# An antibody Fv against a Micrococcaceae ribosome-associated protein

We start with an antibody Fv whose VH lies across a partly hydrophobic face of a Micrococcaceae ribosome-associated protein, while its VL meets a loop near the target's N-terminus.

Target: MLVGDNRGMSTKSETLAIRDDMIRLGQALKLANVVEDGVEAREAIQAGDIQVNGETETRRGRQLHAGDVITIPELNLDLRIETA

Starting design: VH: QVQLQQSDAELVKPGASVKISCKASGYKFKIIYIHWVKQKPEQGLEWIGYIRLSTGTPKYNEKFKGKATLTADKSSSTAYMQLNSLTSEDSAVYFCKMQTTKYWGQGTTLTVSS VL: DIVMTQSQKFMSTSLGNRVSVTCKASQNINNKLAWFQQKPGQSPKTLIYSASNRHSGVPDRFTGSGSGTDFTLTINNVQSEDLAEYFCQQHYEDPLTFGGGTKLEIK

Folding the sequences together gives this model.
Amino acid sequence: MLVGDNRGMSTKSETLAIRDDMIRLGQALKLANVVEDGVEAREAIQAGDIQVNGETETRRGRQLHAGDVITIPELNLDLRIETA
Amino acid sequence: QVQLQQSDAELVKPGASVKISCKASGYKFKIIYIHWVKQKPEQGLEWIGYIRLSTGTPKYNEKFKGKATLTADKSSSTAYMQLNSLTSEDSAVYFCKMQTTKYWGQGTTLTVSS
Amino acid sequence: DIVMTQSQKFMSTSLGNRVSVTCKASQNINNKLAWFQQKPGQSPKTLIYSASNRHSGVPDRFTGSGSGTDFTLTINNVQSEDLAEYFCQQHYEDPLTFGGGTKLEIK
């Protein structure tokens, strides 16, 4: 799960492995254990707390593919989507 | 309401150890990183390290390895910092804070005095 | 380690004015810069993270700008409650490091 993070503690980069070629943003947050459930995912996304590829994303149905990066600024965390 | 509640001020003798607690509540994300920061008057702020509450996995500023030990109790959402072999240089206010840049605890004053 | 420099330790202003607190990083830190406010006897309070993102509950008169190595916290329409020390912190790489602080006095 963790990718070797040689950039230090201020920015955490993790890999989120998915089995399919696509995952929706809300599901990705649940899979990564960022949120407990779909309600928390929707609330976080709609509040503008989540970025995709550097841009704020407010649609929980946003499709993500390998190479896409979720950023959660409050956590100083990047999640890179990769296929398993 | 996000809250970080730290344990009370400590007065201890040189050579002793102390364990400071930081209880987190009210945060919207399941992932919680608790950072620890030392503040001495006129010497500014120093980052000690962090711990991820869910895994108990710590990371340290090299300067504080051996001085500080970070642990966590996931069931109570509480992080702990133990400071060992205390000297007067360890007298400071110690803050926990949630995430790299977010919420700060109220601080715990440590006084090391003979 | 990344050195964060706040070149002015002390600044004075009057109510209603605009002030700018500057912070310089010893290397490129992208936008990974936070600003904190600390009033006497209190814990720090987060104002800005990622250079320009205002923390919830922080008044609009606080704005952050800059990227790379040069960053600015601007306080518009300074109020009496803004009497505090302001410091920056990089969150780009370990160890996290802080600026030395800028104390704002209101005449």

All structures and all gains or losses in binding here are computational predictions, unchecked by experiment. Numbering runs sequentially along each chain, without an antibody scheme.

In CDR-H1, VH F29 and I31 rest on a hydrophobic patch around target V34 and L75. Beside them, VH K28 forms salt bridges with target D49 and E74, and VH K30 with target E36. VH Y33 and Y50 lie against target K12, and VH R52 pairs with target E14. CDR-H3 covers the target's E74 to N76, and CDR-L3 follows its R7 to S10 loop.

## The heavy-chain aromatics and the base of CDR-L3

Our first step, VH Y33→W, is predicted to bind more tightly and becomes the running best. Both rings in turn occupy this CDR-H1 site against target K12, and the broader indole probably covers the lysine's aliphatic stem better. Elsewhere, VH T100 gains a hydrogen bond to the backbone of target E74.

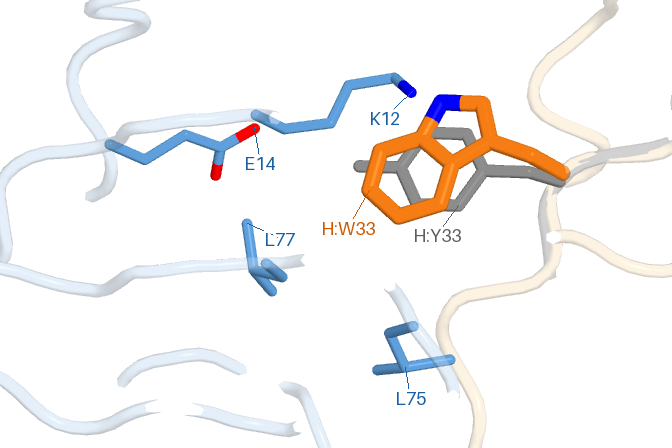
VH Y33→W near target K12, E14, L75 and L77, with the old side chain gray, the new one orange and target residues blue. These views use one predicted model apiece and draw its polar contacts as dashes; the text goes by what most predictions agree on, which may be fewer bonds.

Next comes VL L96→W, and predicted affinity is far lower, so leucine stays. This CDR-L3 leucine sits against target S10, whereas the tryptophan variant cannot be placed reliably on the target. There may be too little room for an indole here.

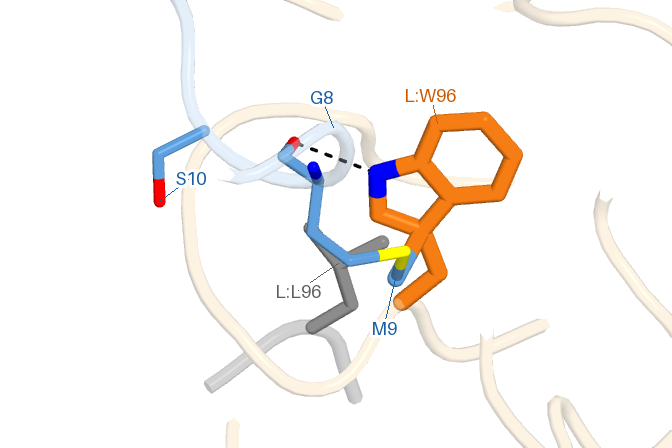
VL L96→W beside target G8, M9 and S10.

VH F29→I gives a poorer predicted binder, and we keep phenylalanine. Its ring touches target V34, V35, A44, I72 and L75; with isoleucine, the binding arrangement becomes uncertain. Hydrophobicity alone seems insufficient, perhaps because a short, branched side chain cannot span the patch.

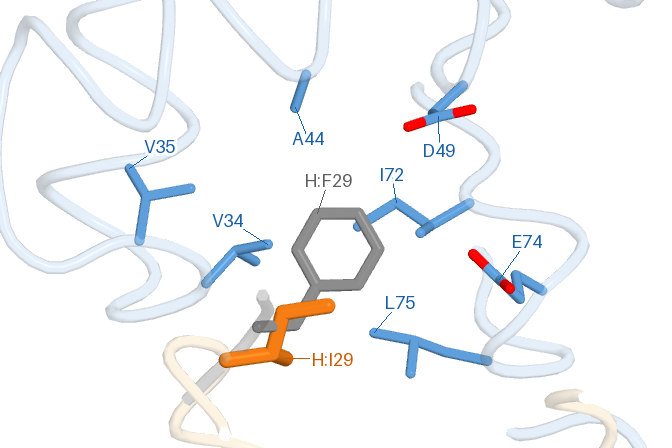
VH F29→I among target V34, V35, A44, I72 and L75.

In CDR-H2, VH Y50→F is predicted to be strongly deleterious and is dropped. Tyrosine leans on target K12, and without its hydroxyl no dependable pose emerges. That packing contact does not explain why so small a change costs so much.

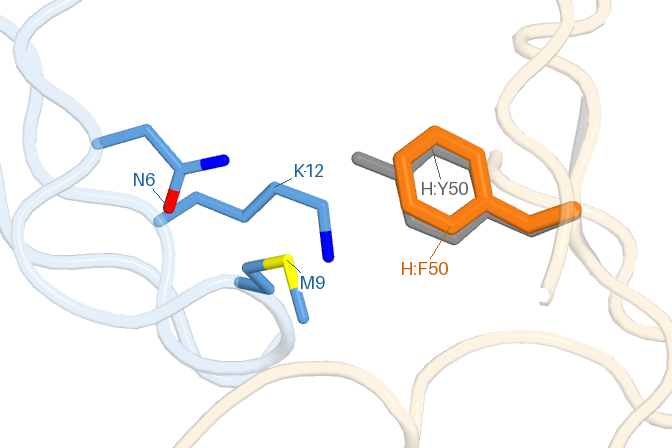
VH Y50→F near target N6, M9 and K12, with the variant laid onto the earlier design's pose.

## The surface around target K12 and N76

With VH Q99→E, predicted affinity is higher, and the mutation joins the running best. Glutamine in this CDR-H3 position contacts target L75. Glutamate keeps that contact, adds target E74 and N76, and forms a salt bridge with target K12. The shape hardly changes, so the likely benefit is a negative charge placed beside the lysine. Elsewhere, VL Y92 picks up target G8, while VH F29 loses target A44.

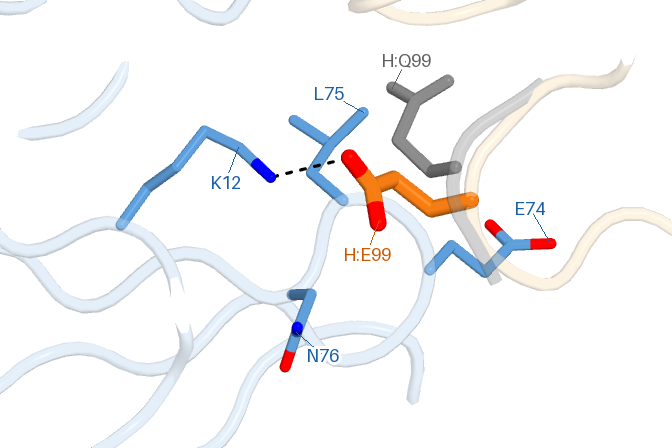
VH Q99→E with target K12, E74, L75 and N76.

VL S50→K, in CDR-L2, is predicted to bind much more weakly, so we retain serine. Neither residue makes a lasting contact with the target, but the pose shifts. VH E99 loses its packing against target E74, L75 and N76, although VH F29 regains target A44. A long, charged side chain apparently can disturb the fit indirectly.

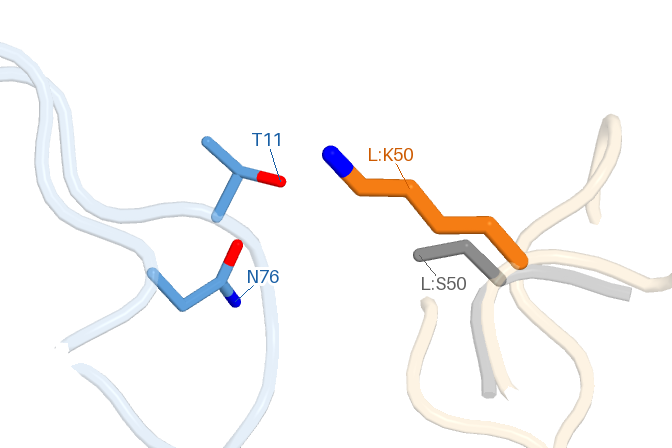
VL S50→K near target T11 and N76, with the old binder laid onto the new pose.

Back in CDR-L3, VL H91→Y makes a better predicted binder, and we carry it forward. Histidine has a backbone hydrogen bond with target N76. Tyrosine instead packs against N76 and makes a backbone hydrogen bond with target S10. New hydrogen bonds also join VH T100 to the backbone of target P73, and VL K32 to target N76. The larger ring may seat both chains more snugly.

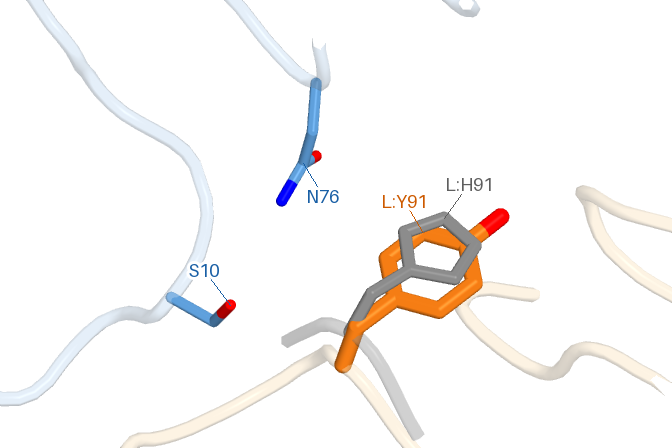
VL H91→Y with target S10 and N76.

## The hydrophobic patch and neighbouring CDR-H3

The step VH F29→Y is predicted to be neutral, leaving the running best as it is. Tyrosine preserves phenylalanine's contacts with target V34, I72 and L75, and also packs against and hydrogen-bonds to target E74. VH T100, however, loses its bond to target P73, which may offset the gain.

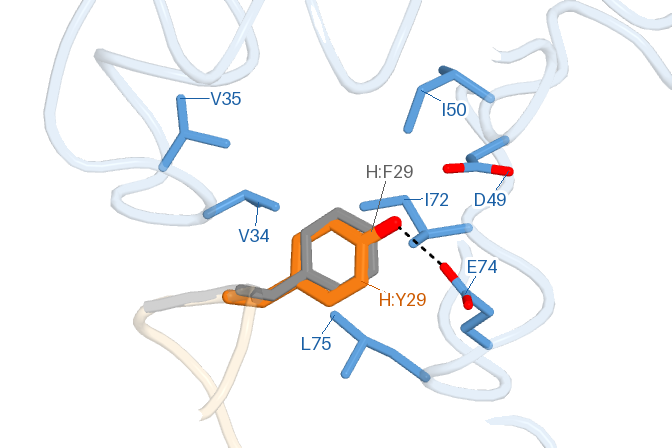
VH F29→Y among target V34, I72, E74 and L75.

VH E99→W is a far poorer predicted binder and is discarded. Glutamate pairs with target K12 and fits against target E74, L75 and N76, while tryptophan leaves the complex without a convincing pose. The indole removes the charge and probably crowds the site as well.

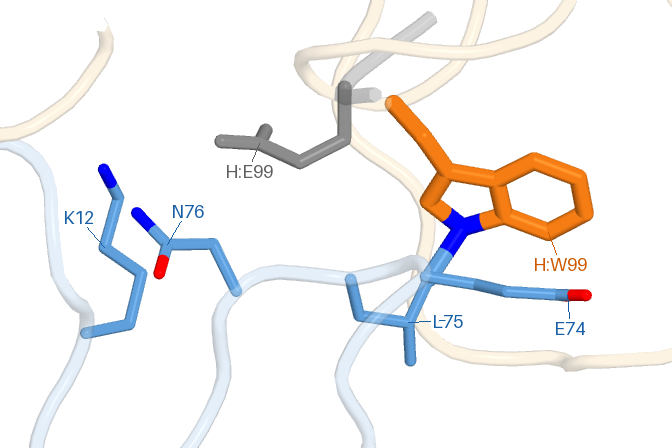
VH E99→W with target K12, E74, L75 and N76.

For VH F29→W, predicted affinity is about the same, and phenylalanine remains. Tryptophan keeps target I72 and L75, gives up V34, reaches V35, A44, D49 and I50, and hydrogen-bonds to E74. On the light chain, VL Y49 gains target P73 and E74, and the backbone bond with target S10 passes from VL Y91 to VL D94. Taken with isoleucine and tyrosine, this suggests that the patch favors an aromatic ring, with little to gain from enlarging it.

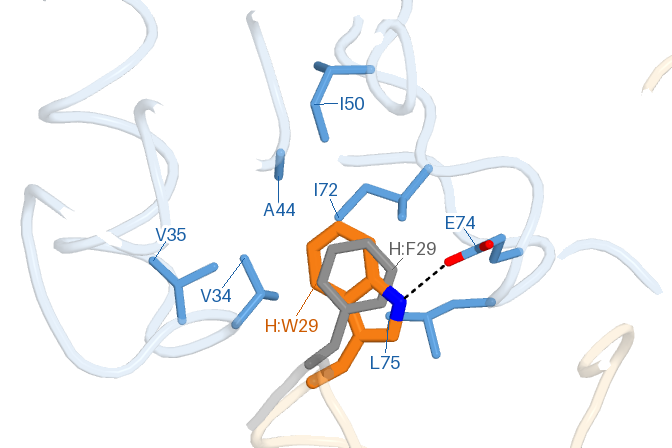
VH F29→W among target V35, A44, I50, I72, E74 and L75.

VH T101→H leaves predicted binding essentially unchanged and is not adopted. This CDR-H3 threonine only grazes target E74, and histidine finds no persistent partner. VH T100 loses its bond to target P73 without evident cost. Position 101 seems peripheral.

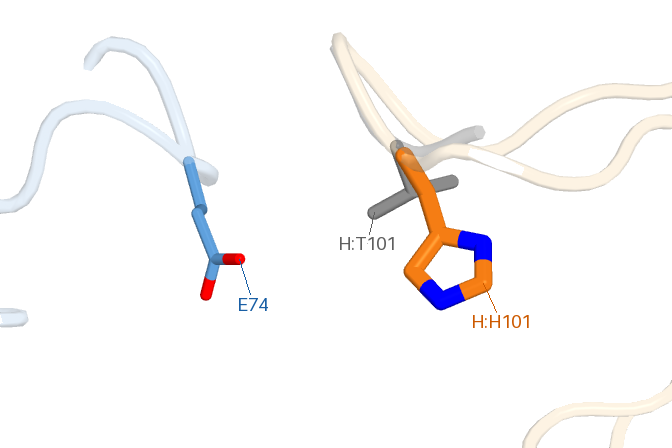
VH T101→H beside target E74.

## CDR-H3 along target P73 to N76

One residue earlier, VH T100→L is predicted to be beneficial and gives a new running best. Threonine's side chain hydrogen-bonds to the backbone of target P73 and E74. Leucine gives up those bonds, keeps the backbone-to-backbone bond with E74, and packs against target E74 and N76.

The surroundings adjust too. VH Y27 now hydrogen-bonds to target E74 and touches L75, and VH F29 reaches target V35. Meanwhile VH Y50 loses target K12, VH E99 loses target E74, and VL K32 loses its bond to target N76. Nonpolar packing and a better-seated CDR-H1 plausibly outweigh the losses.

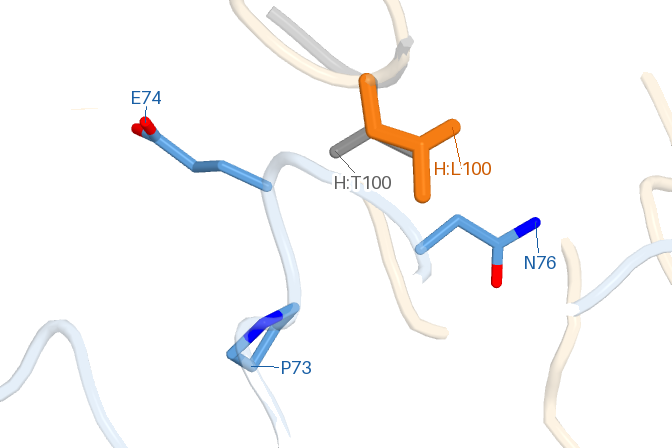
VH T100→L with target P73, E74 and N76.

On this new background, VH E99→W is predicted to bind far more weakly, and glutamate stays. Its salt bridge to target K12 and its packing on target L75 and N76 give way to an unresolved pose. The neighbouring leucine evidently does not help the site accept tryptophan.

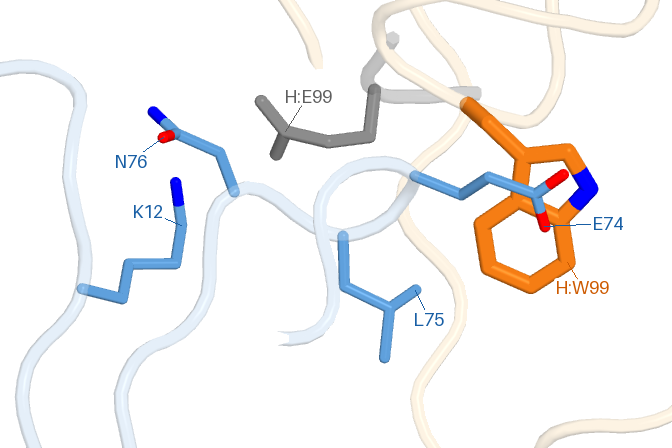
VH E99→W in the VH L100 background, with target K12, E74, L75 and N76.

VH L100→H sharply lowers predicted affinity, so we keep leucine. Histidine touches target L75, but loses the backbone bond with target E74 and the packing on E74 and N76. The pose moves: VH Y27 and F29 gain packing on target E74, while VH T101 loses it and VH E99 leaves target L75 and N76. Both threonine and leucine allow the backbone pairing, which the rigid, polar ring seems to disrupt.

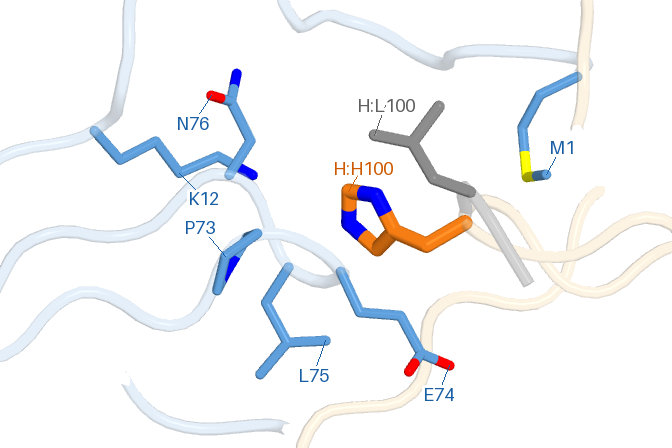
VH L100→H with target K12, P73, E74, L75 and N76.

The mutation VH E99→I is predicted to be highly deleterious and is set aside. Isoleucine still touches target L75, but lacks both the salt bridge to target K12 and the contact with N76. VH Y50 returns to target K12, yet VH Y27 loses target E74 and L75, and VH F29 loses target V35. With glutamine, tryptophan and isoleucine all trailing glutamate, the charge pair is the likeliest common explanation.

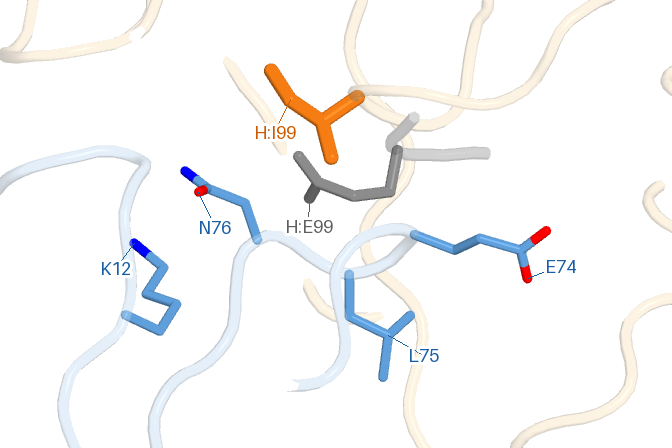
VH E99→I with target K12, E74, L75 and N76.

## The target's N-terminal loop

VL D94→E is predicted to bind about as tightly as the running best and is not taken up. This CDR-L3 aspartate only brushes target M9 and S10, and glutamate just skims S10. Lengthening an acid with no charged partner appears to add little.

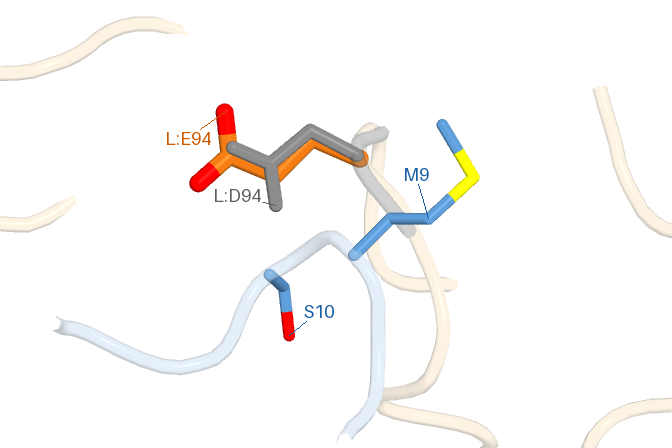
VL D94→E beside target M9 and S10.

## The whole interface

The best design overall carries VH Y33→W + VH Q99→E + VH T100→L + VL H91→Y. It is predicted to bind far more tightly than the starting design, with a confidently modelled interface.

Final design: VH: QVQLQQSDAELVKPGASVKISCKASGYKFKIIWIHWVKQKPEQGLEWIGYIRLSTGTPKYNEKFKGKATLTADKSSSTAYMQLNSLTSEDSAVYFCKMELTKYWGQGTTLTVSS VL: DIVMTQSQKFMSTSLGNRVSVTCKASQNINNKLAWFQQKPGQSPKTLIYSASNRHSGVPDRFTGSGSGTDFTLTINNVQSEDLAEYFCQQYYEDPLTFGGGTKLEIK

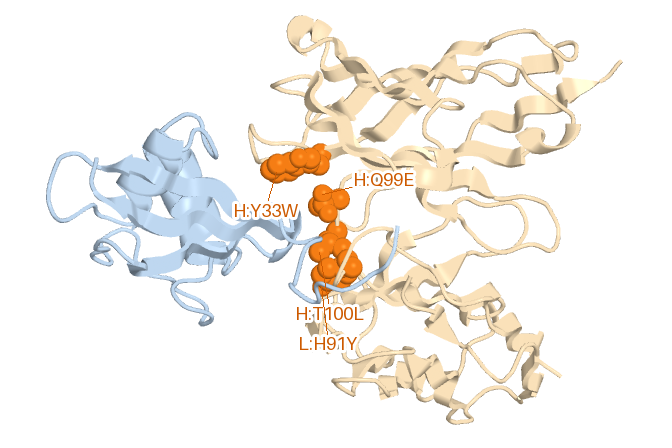
The whole final complex, with the target pale blue, the binder pale orange and side chains that differ from the start as orange spheres.

So what does this target want? The predictions favor an aromatic ring at VH 29 on the patch around target V34, I72 and L75, where phenylalanine is enough. Around target K12, they favor glutamate at VH 99 for the salt bridge, tyrosine at VH 50, and tryptophan at VH 33, which in the final model also touches target L77. Along target E74 to N76, they favor leucine at VH 100, with its backbone bond intact, and tyrosine at VL 91.

VH K28, K30 and R52 supply positive partners for the target's acidic residues, and VL Y92 pairs with the backbone of target M9 and S10, though none of these positions is varied here. VH 101 and VL 94 tolerate the substitutions tried.

The predictions disfavor losing the ring at VH 29, the hydroxyl at VH 50 or the charge at VH 99. They also argue against histidine at VH 100, tryptophan at VL 96 and lysine at VL 50, each of which shifts or unsettles the modelled pose.